Scientist: The binder covers a mostly helical surface of an LXG domain-containing protein from Listeria, where nonpolar side chains lie among charged ones. It is a 69-residue minibinder built on two helices.

Target: MPRIEIGEVRYFVEQFLRESKRLRDAMRDYRKAVAKLLVDDEIKGEFVDSAKSYYETVHYPIVDTTIECLSEADRILKKYVQDFESQVDDAF

Starting binder: MEEIIKEVLKEHKKALKELKKFRKIAKFGRDFSSSARKANEFVEEMIKDMEKQLKILEKLYKKVKKESK

In silico complex, binder last:
């Protein structure tokens, strides 16, 4: 990474932020759909109950952690670019 | 039941598609940022988990459809 131009970094961060938001939105939509399955009383059976338990105890924490990781990466990358541009402005 | 599982399948496939799109971006930038590298590692793990879960959901959907007939 020794020869990275600010234009390339800015372009990468823009792509990252756009796709990160699209992914987080899609994962939240997915989480909403699963929530409907989990609260439905009409769905019964050992196989269904096992699937619901897996979603609630294993899958949901992973989904939530992934969303948090994406949000944290977004914050760090935004700050990195902002700090870089601020240093240029301060040189005035 | 069948309609709920069908909606979950739709959203599962949509989320998996977005994960794979994001993976391409995160892989490209992992040489630029440790934050992008960490994000890519989580996304890779999530893709593997969601592909396994998709098979389970499709099996559940088929079982529910047979029992409704």
């Amino acid at each position: 990474m020794p020869r990275i131009e600010i234009g390339e970094v800015r372009y990468f961060v823009e792509q990252f932020l756009r796709e990160s938001k699209r992914l987080r939105d899609a994962m939240r939509d997915y989480r909403k759909a699963v929530a409907k399955l989990l609260v439905d009383d009409e769905i019964k059976g050992e196989f269904v109950d096992s699937a619901k338990s897996y979603y609630e105890t294993v899958h949901y924490p992973i989904v939530d952690t992934t969303i948090e990781c994406l949000s944290e990466a977004d914050r760090i990358l935004k700050k990195y670019v902002q700090d870089f541009e601020s240093q240029v402005d301060d040189a005035f | 039941m069948e309609e709920i599982i069908k909606e979950v399948l739709k959203e599962h496939k949509k989320a998996l598609k977005e994960l794979k799109k994001f993976r391409k971006i995160a892989k490209f930038g992992r040489d630029f940022s440790s934050s992008a590298r960490k994000a890519n590692e989580f996304v890779e793990e999530m893709i593997k988990d969601m592909e396994k879960q998709l098979k389970i959901l499709e099996k559940l959907y088929k079982k529910v459809k047979k029992e409704s007939k």

Colleague: All the structures and outcomes here are computed, and none comes from an experiment.

Scientist: The first step puts glutamate in place of the binder's Met1 and Ala15, and serine in place of Ile25. Met1 touches the target's Ile43, Ala15 its Ala26, and Ile25 its Phe12, Gln15, Phe16 and Glu19. Does this reduce affinity?

Colleague: Yes, predicted affinity decreases. Glu15 gains a backbone hydrogen bond to the target's Met27, but Glu1 sits near the like-charged Glu42, and Ser25 loses both phenylalanines. Either drawback could be responsible.

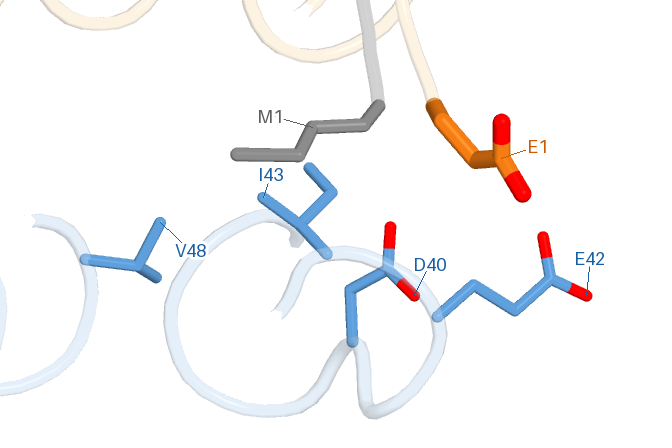
Glutamate in place of Met1, near target Glu42 and Ile43, with the old side chain gray, the new one orange and target residues blue. Here and below, any dashes link polar atoms that lie close in one sampled model; some don't hold up in repeat predictions, and the text doesn't count them.

Scientist: Next come threonine in place of Phe22, which lies against the target's Phe16, Glu19, Ser20, Leu23 and Leu70, and isoleucine in place of Met50, which meets its Tyr30. Is binding stronger?

Colleague: No, predicted binding weakens greatly, and no reliable complex emerges. Threonine probably cannot fill the ring's space, though Ile50 may contribute.

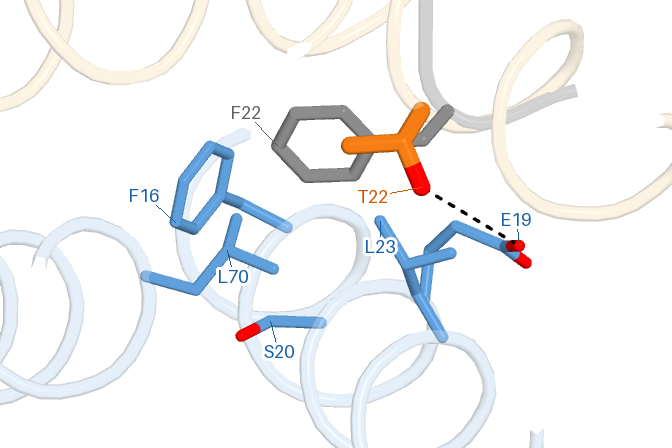
Threonine in place of Phe22, with target Phe16, Leu23 and Leu70.

Scientist: Take methionine in place of Ile4, tyrosine in place of Glu11 and aspartate in place of Leu19. On the target, Ile4 touches Lys36, Leu37 and Asp40; Glu11 touches Asp29, Tyr30 and Ala33; Leu19 touches Leu23. What happens to affinity?

Colleague: It is predicted to fall sharply, with the binder's position uncertain. Burying aspartate against a leucine is one plausible cost.

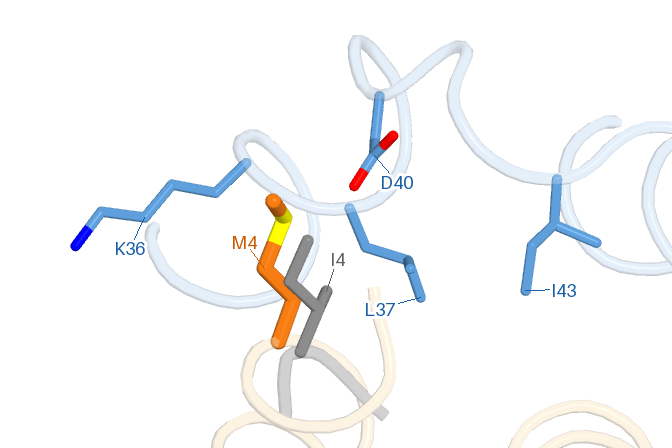
Methionine in place of Ile4, with target Lys36, Leu37 and Asp40.

Scientist: Rate isoleucine in place of Glu7, histidine in place of Glu18 and glycine in place of Phe42. The glutamates form salt bridges with the target's Lys36 and Arg22 respectively, and Phe42 covers its Thr65 and Cys69.

Colleague: Very harmful, the prediction suggests, with no dependable docking. Both bridging charges and a large ring go together, and glycine may also loosen the second helix.

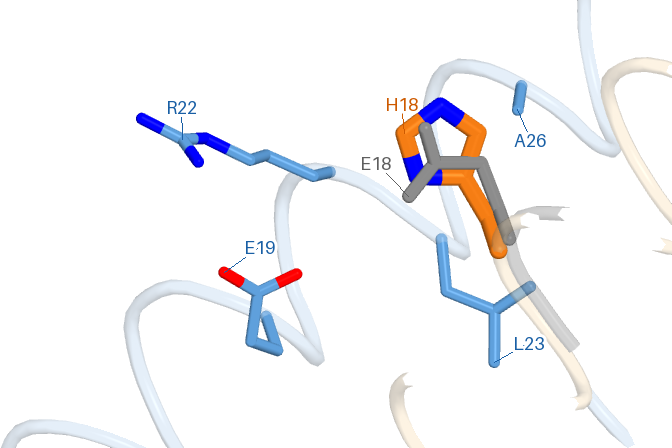
Histidine in place of Glu18, with target Glu19, Arg22 and Leu23.

Scientist: Does affinity drop with glycine in place of Glu11, beside the target's Tyr30, and leucine in place of Phe22, between its Phe16 and Leu23?

Colleague: Yes, predicted affinity drops steeply, and the arrangement is unresolved. Leucine may be too small for that hollow, or glycine may destabilize the first helix.

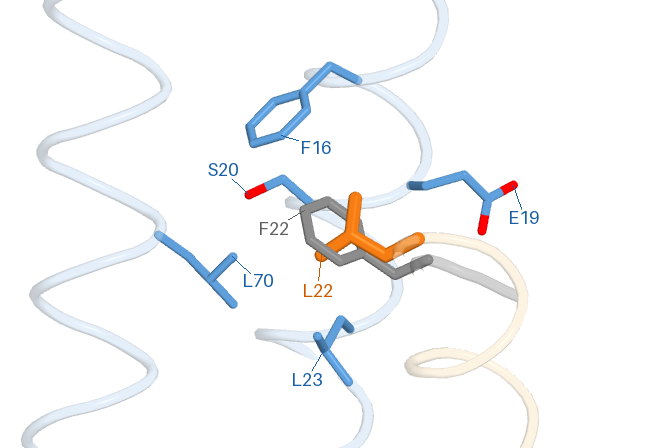
Leucine in place of Phe22, with target Phe16, Leu23 and Leu70.

Scientist: Consider asparagine in place of Ile4, next to the target's Leu37 and Asp40, and tyrosine in place of Lys14, which pairs with its Asp29. Does binding beat that of the running best, still the starting design?

Colleague: Yes, stronger binding is predicted, and both mutations carry forward. Asn4 keeps the Lys36 and Leu37 contacts and hydrogen-bonds to Asp40, while Tyr14 trades the salt bridge for contact with Ala26. An amide plausibly suits that acidic edge, but either mutation could supply the gain.

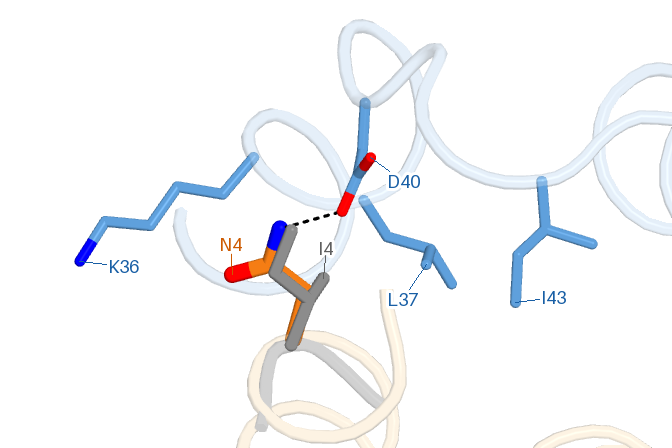
Asparagine in place of Ile4, with target Lys36, Leu37 and Asp40.

Scientist: Met1 now touches the target's Leu37, Asp40 and Ile43, and Glu18 its Arg22, Leu23 and Ala26. What do lysine in place of Met1 and aspartate in place of Glu18 do to affinity?

Colleague: They reduce it, as modelled. Lys1 touches Glu42 but leaves Leu37 and Ile43. Asp18 retains only Leu23, perhaps being too short to reach Arg22.

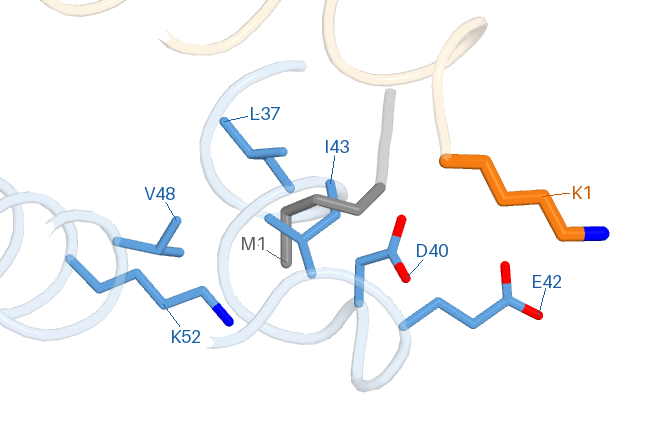
Lysine in place of Met1, with target Asp40, Glu42 and Ile43.

Scientist: Rate methionine in place of Glu7, now just grazing the target's Ala33, with leucine in place of Met50, against its Tyr30.

Colleague: Most likely very harmful, and the model cannot place the binder securely. Both branched replacements for Met50 accompany large losses, hinting that its flexibility matters, though neither comes alone.

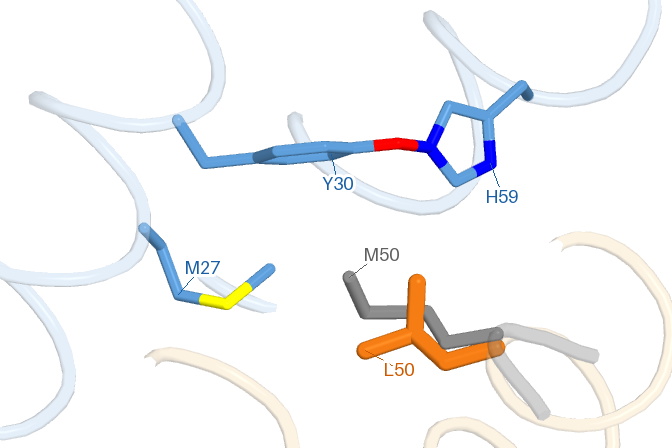
Leucine in place of Met50, with target Met27, Tyr30 and His59.

Scientist: Do glycine in place of Asn4, which bonds to the target's Asp40, and serine in place of Ala36, which touches its Phe16, lower affinity?

Colleague: Yes, computed affinity falls a long way, without a trustworthy structure. Glycine cannot supply the side-chain bond, and a hydroxyl may sit poorly against Phe16.

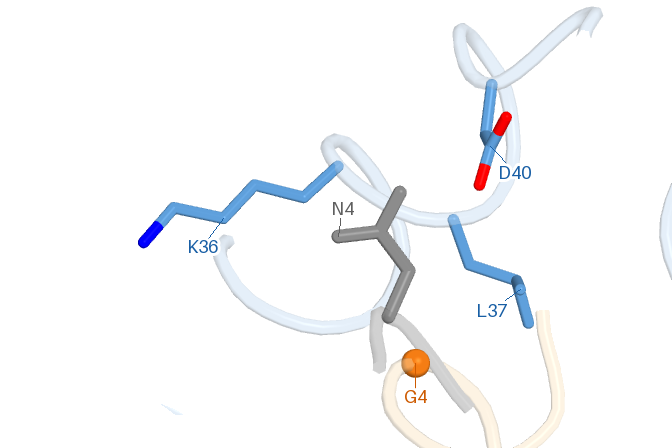
Glycine in place of Asn4, with target Lys36, Leu37 and Asp40.

Scientist: Now take leucine in place of Glu18, serine in place of Asp49 and phenylalanine in place of Val64. On the target, Glu18 pairs with Arg22, Asp49 hydrogen-bonds to Tyr54 and His59, and Val64 touches Ile43. Is binding stronger?

Colleague: No, it is expected to be much weaker, and the docking is unclear. Serine may fall short of both partners, or the new ring may crowd Ile43.

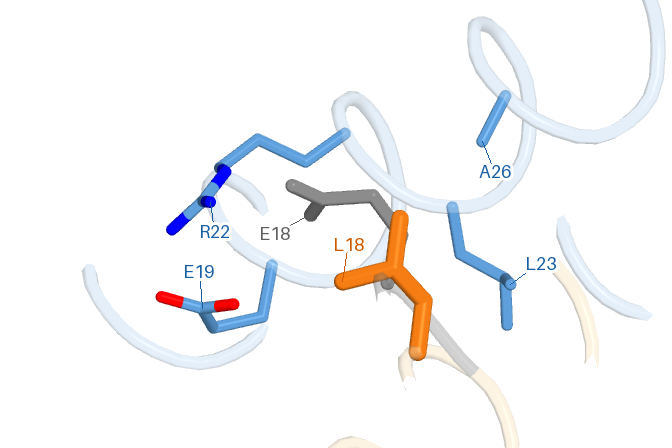
Leucine in place of Glu18, with target Glu19, Arg22 and Leu23.

Scientist: Val8 rests on the target's Ala33, Val34 and Leu37, and Met46 on its Met27, Ile62 and Val63. How do alanine in place of Val8 and phenylalanine in place of Met46 affect affinity?

Colleague: They cut predicted affinity heavily, leaving no convincing complex. Alanine could leave a gap, while a rigid ring could overfill the other site.

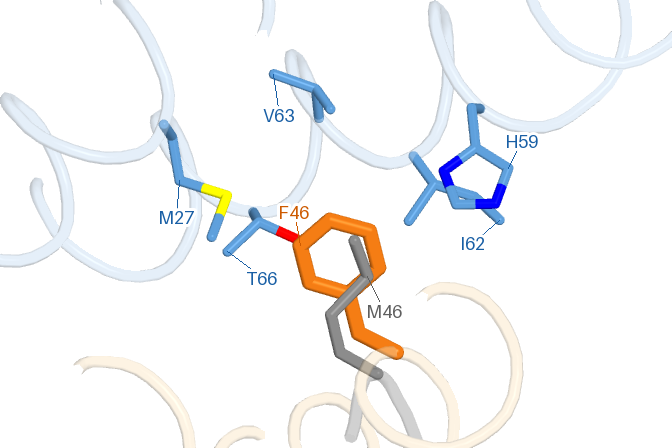
Phenylalanine in place of Met46, with target Met27, Ile62 and Val63.

Scientist: Rate leucine in place of Ile25, against the target's Gln15, Phe16 and Glu19, and valine in place of Leu60, against its Phe47.

Colleague: Harmful, by the prediction. Yet both keep their partners, and Leu25 adds Phe12, so the contacts do not explain the decline.

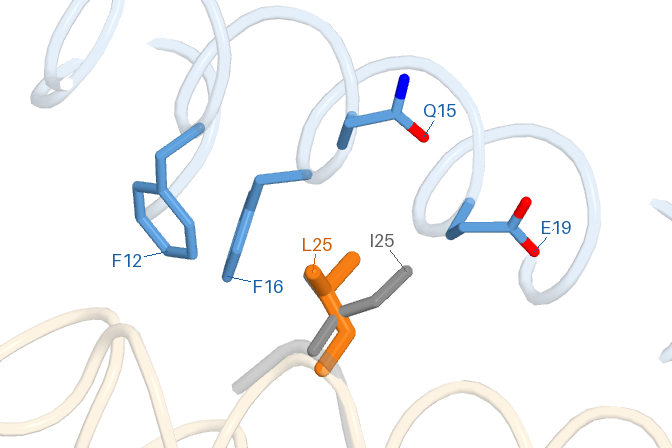
Leucine in place of Ile25, with target Phe12, Gln15, Phe16 and Glu19.

Scientist: Met1 touches the target's Leu37 and Ile43, with backbone bonds to Asp40 and Glu42. Ser35 meets its Ala73 and Ile76. Do serine in place of Met1 and threonine in place of Ser35 reduce affinity?

Colleague: No, predicted affinity increases, and both join the running best. Ser1 keeps only the Asp40 backbone bond, while Thr35 additionally reaches Leu77. Its extra methyl may suit that nonpolar patch, although its share of the gain is unknown.

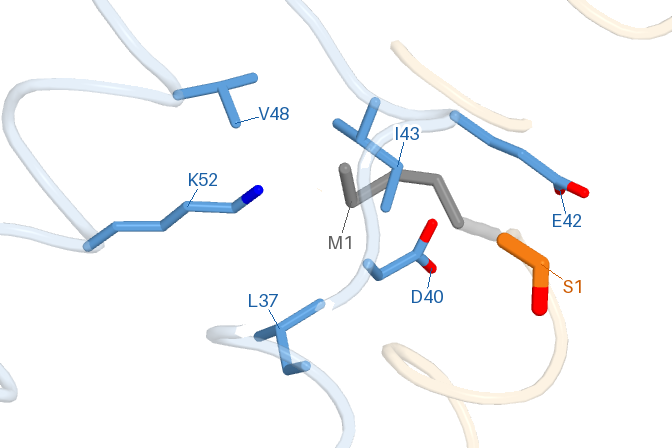
Serine in place of Met1, with target Asp40, Glu42 and Ile43.

Scientist: Is binding stronger with tyrosine in place of Ala39, which touches the target's Phe16, and isoleucine in place of Phe42, which covers its Thr65 and Cys69?

Colleague: No, modelled binding weakens. Tyr39 leaves Phe16 for Ala73 and Cys69, bonding to the latter's backbone, while Ile42 only brushes Cys69. The new bond apparently cannot repay the lost packing.

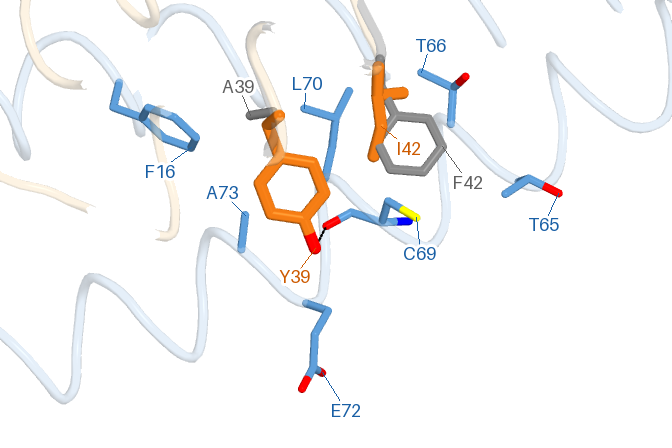
Tyrosine in place of Ala39 and isoleucine in place of Phe42, with target Phe16, Thr65, Cys69 and Ala73.

Scientist: Ser1 bonds to the target's Asp40, and Glu18 now touches its Leu23 and Ala26, near the like-charged Glu19. What do tyrosine in place of Ser1 and leucine in place of Glu18 do to affinity?

Colleague: They greatly reduce the predicted affinity. Tyr1 touches Ile43 but loses the Asp40 bond, and Leu18 meets Arg22 and Leu23. Other binder residues lose the target's Ala26, Ala33 and Val48, so the bulky terminus may be shifting the fit.

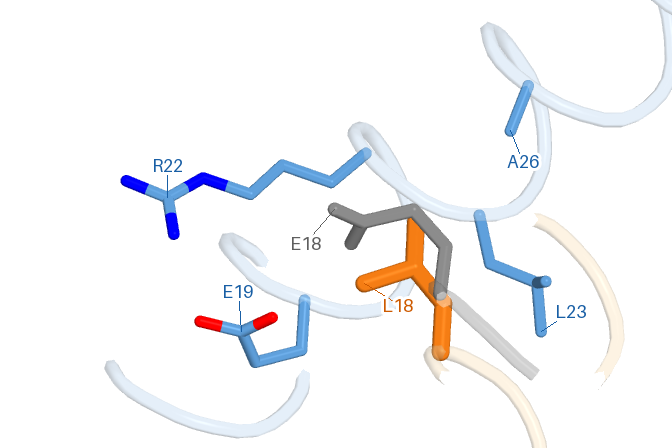
Leucine in place of Glu18, with target Arg22, Leu23 and Ala26.

Scientist: Rate arginine in place of Tyr14, leucine in place of Glu18 and tyrosine in place of Leu57. On the target, Tyr14 touches Ala26, Glu18 touches Leu23 and Ala26, and Leu57 touches Tyr55.

Colleague: Beneficial, according to the prediction, and all three stay. Arg14 keeps Ala26 and forms a salt bridge with Asp29. Tyr57 keeps Tyr55 and hydrogen-bonds to Tyr30, as the binder's His12 loses its own bond there. Leu18 lies against Arg22 and Leu23, removing a negative charge near Glu19. It also appears in two large losses, so its effect may depend on the accompanying mutations.

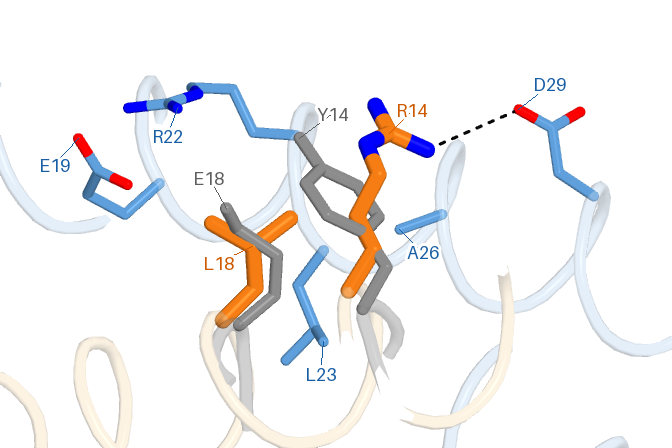
Leucine in place of Glu18 and arginine in place of Tyr14, with target Arg22, Leu23, Ala26 and Asp29.

Scientist: Which design is best overall?

Colleague: That last one, carrying Ser1, Asn4, Arg14, Leu18, Thr35 and Tyr57. It is predicted to bind far better than the start, with a confidently modelled interface.

Final binder: SEENIKEVLKEHKRALKLLKKFRKIAKFGRDFSSTARKANEFVEEMIKDMEKQLKIYEKLYKKVKKESK

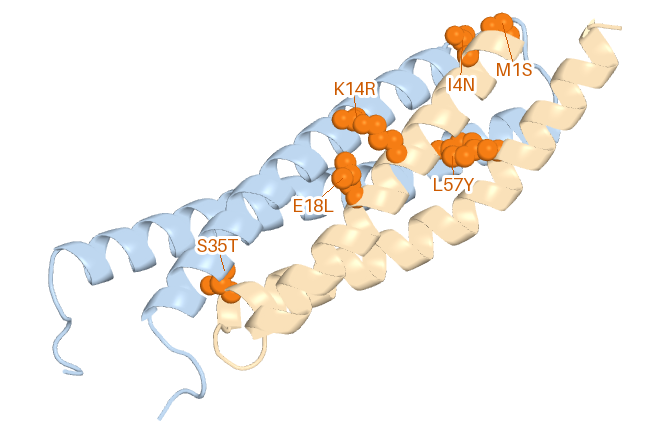
The whole final complex, with the target pale blue, the binder pale orange and side chains that differ from the start as orange spheres.

Scientist: What does this target want from a binder?

Colleague: The predictions favor keeping the binder's nonpolar core contacts: Phe22 and Ile25 around the target's Phe16, Val8 against its Leu37, Phe42 over its Cys69, and flexible methionines at 46 and 50. Around these, they favor matched polar groups: Asn4 for the target's Asp40, Arg14 for its Asp29, Asp49 for its Tyr54 and His59, and Tyr57 for its Tyr30. Small serine at binder position 1 and threonine at 35 also fit.

They disfavor shrinking the phenylalanines, putting glycine in the helices, placing charge against nonpolar patches, and adding rings at binder positions 1, 39 or 46. Since every step combines mutations, each single-position preference remains an inference.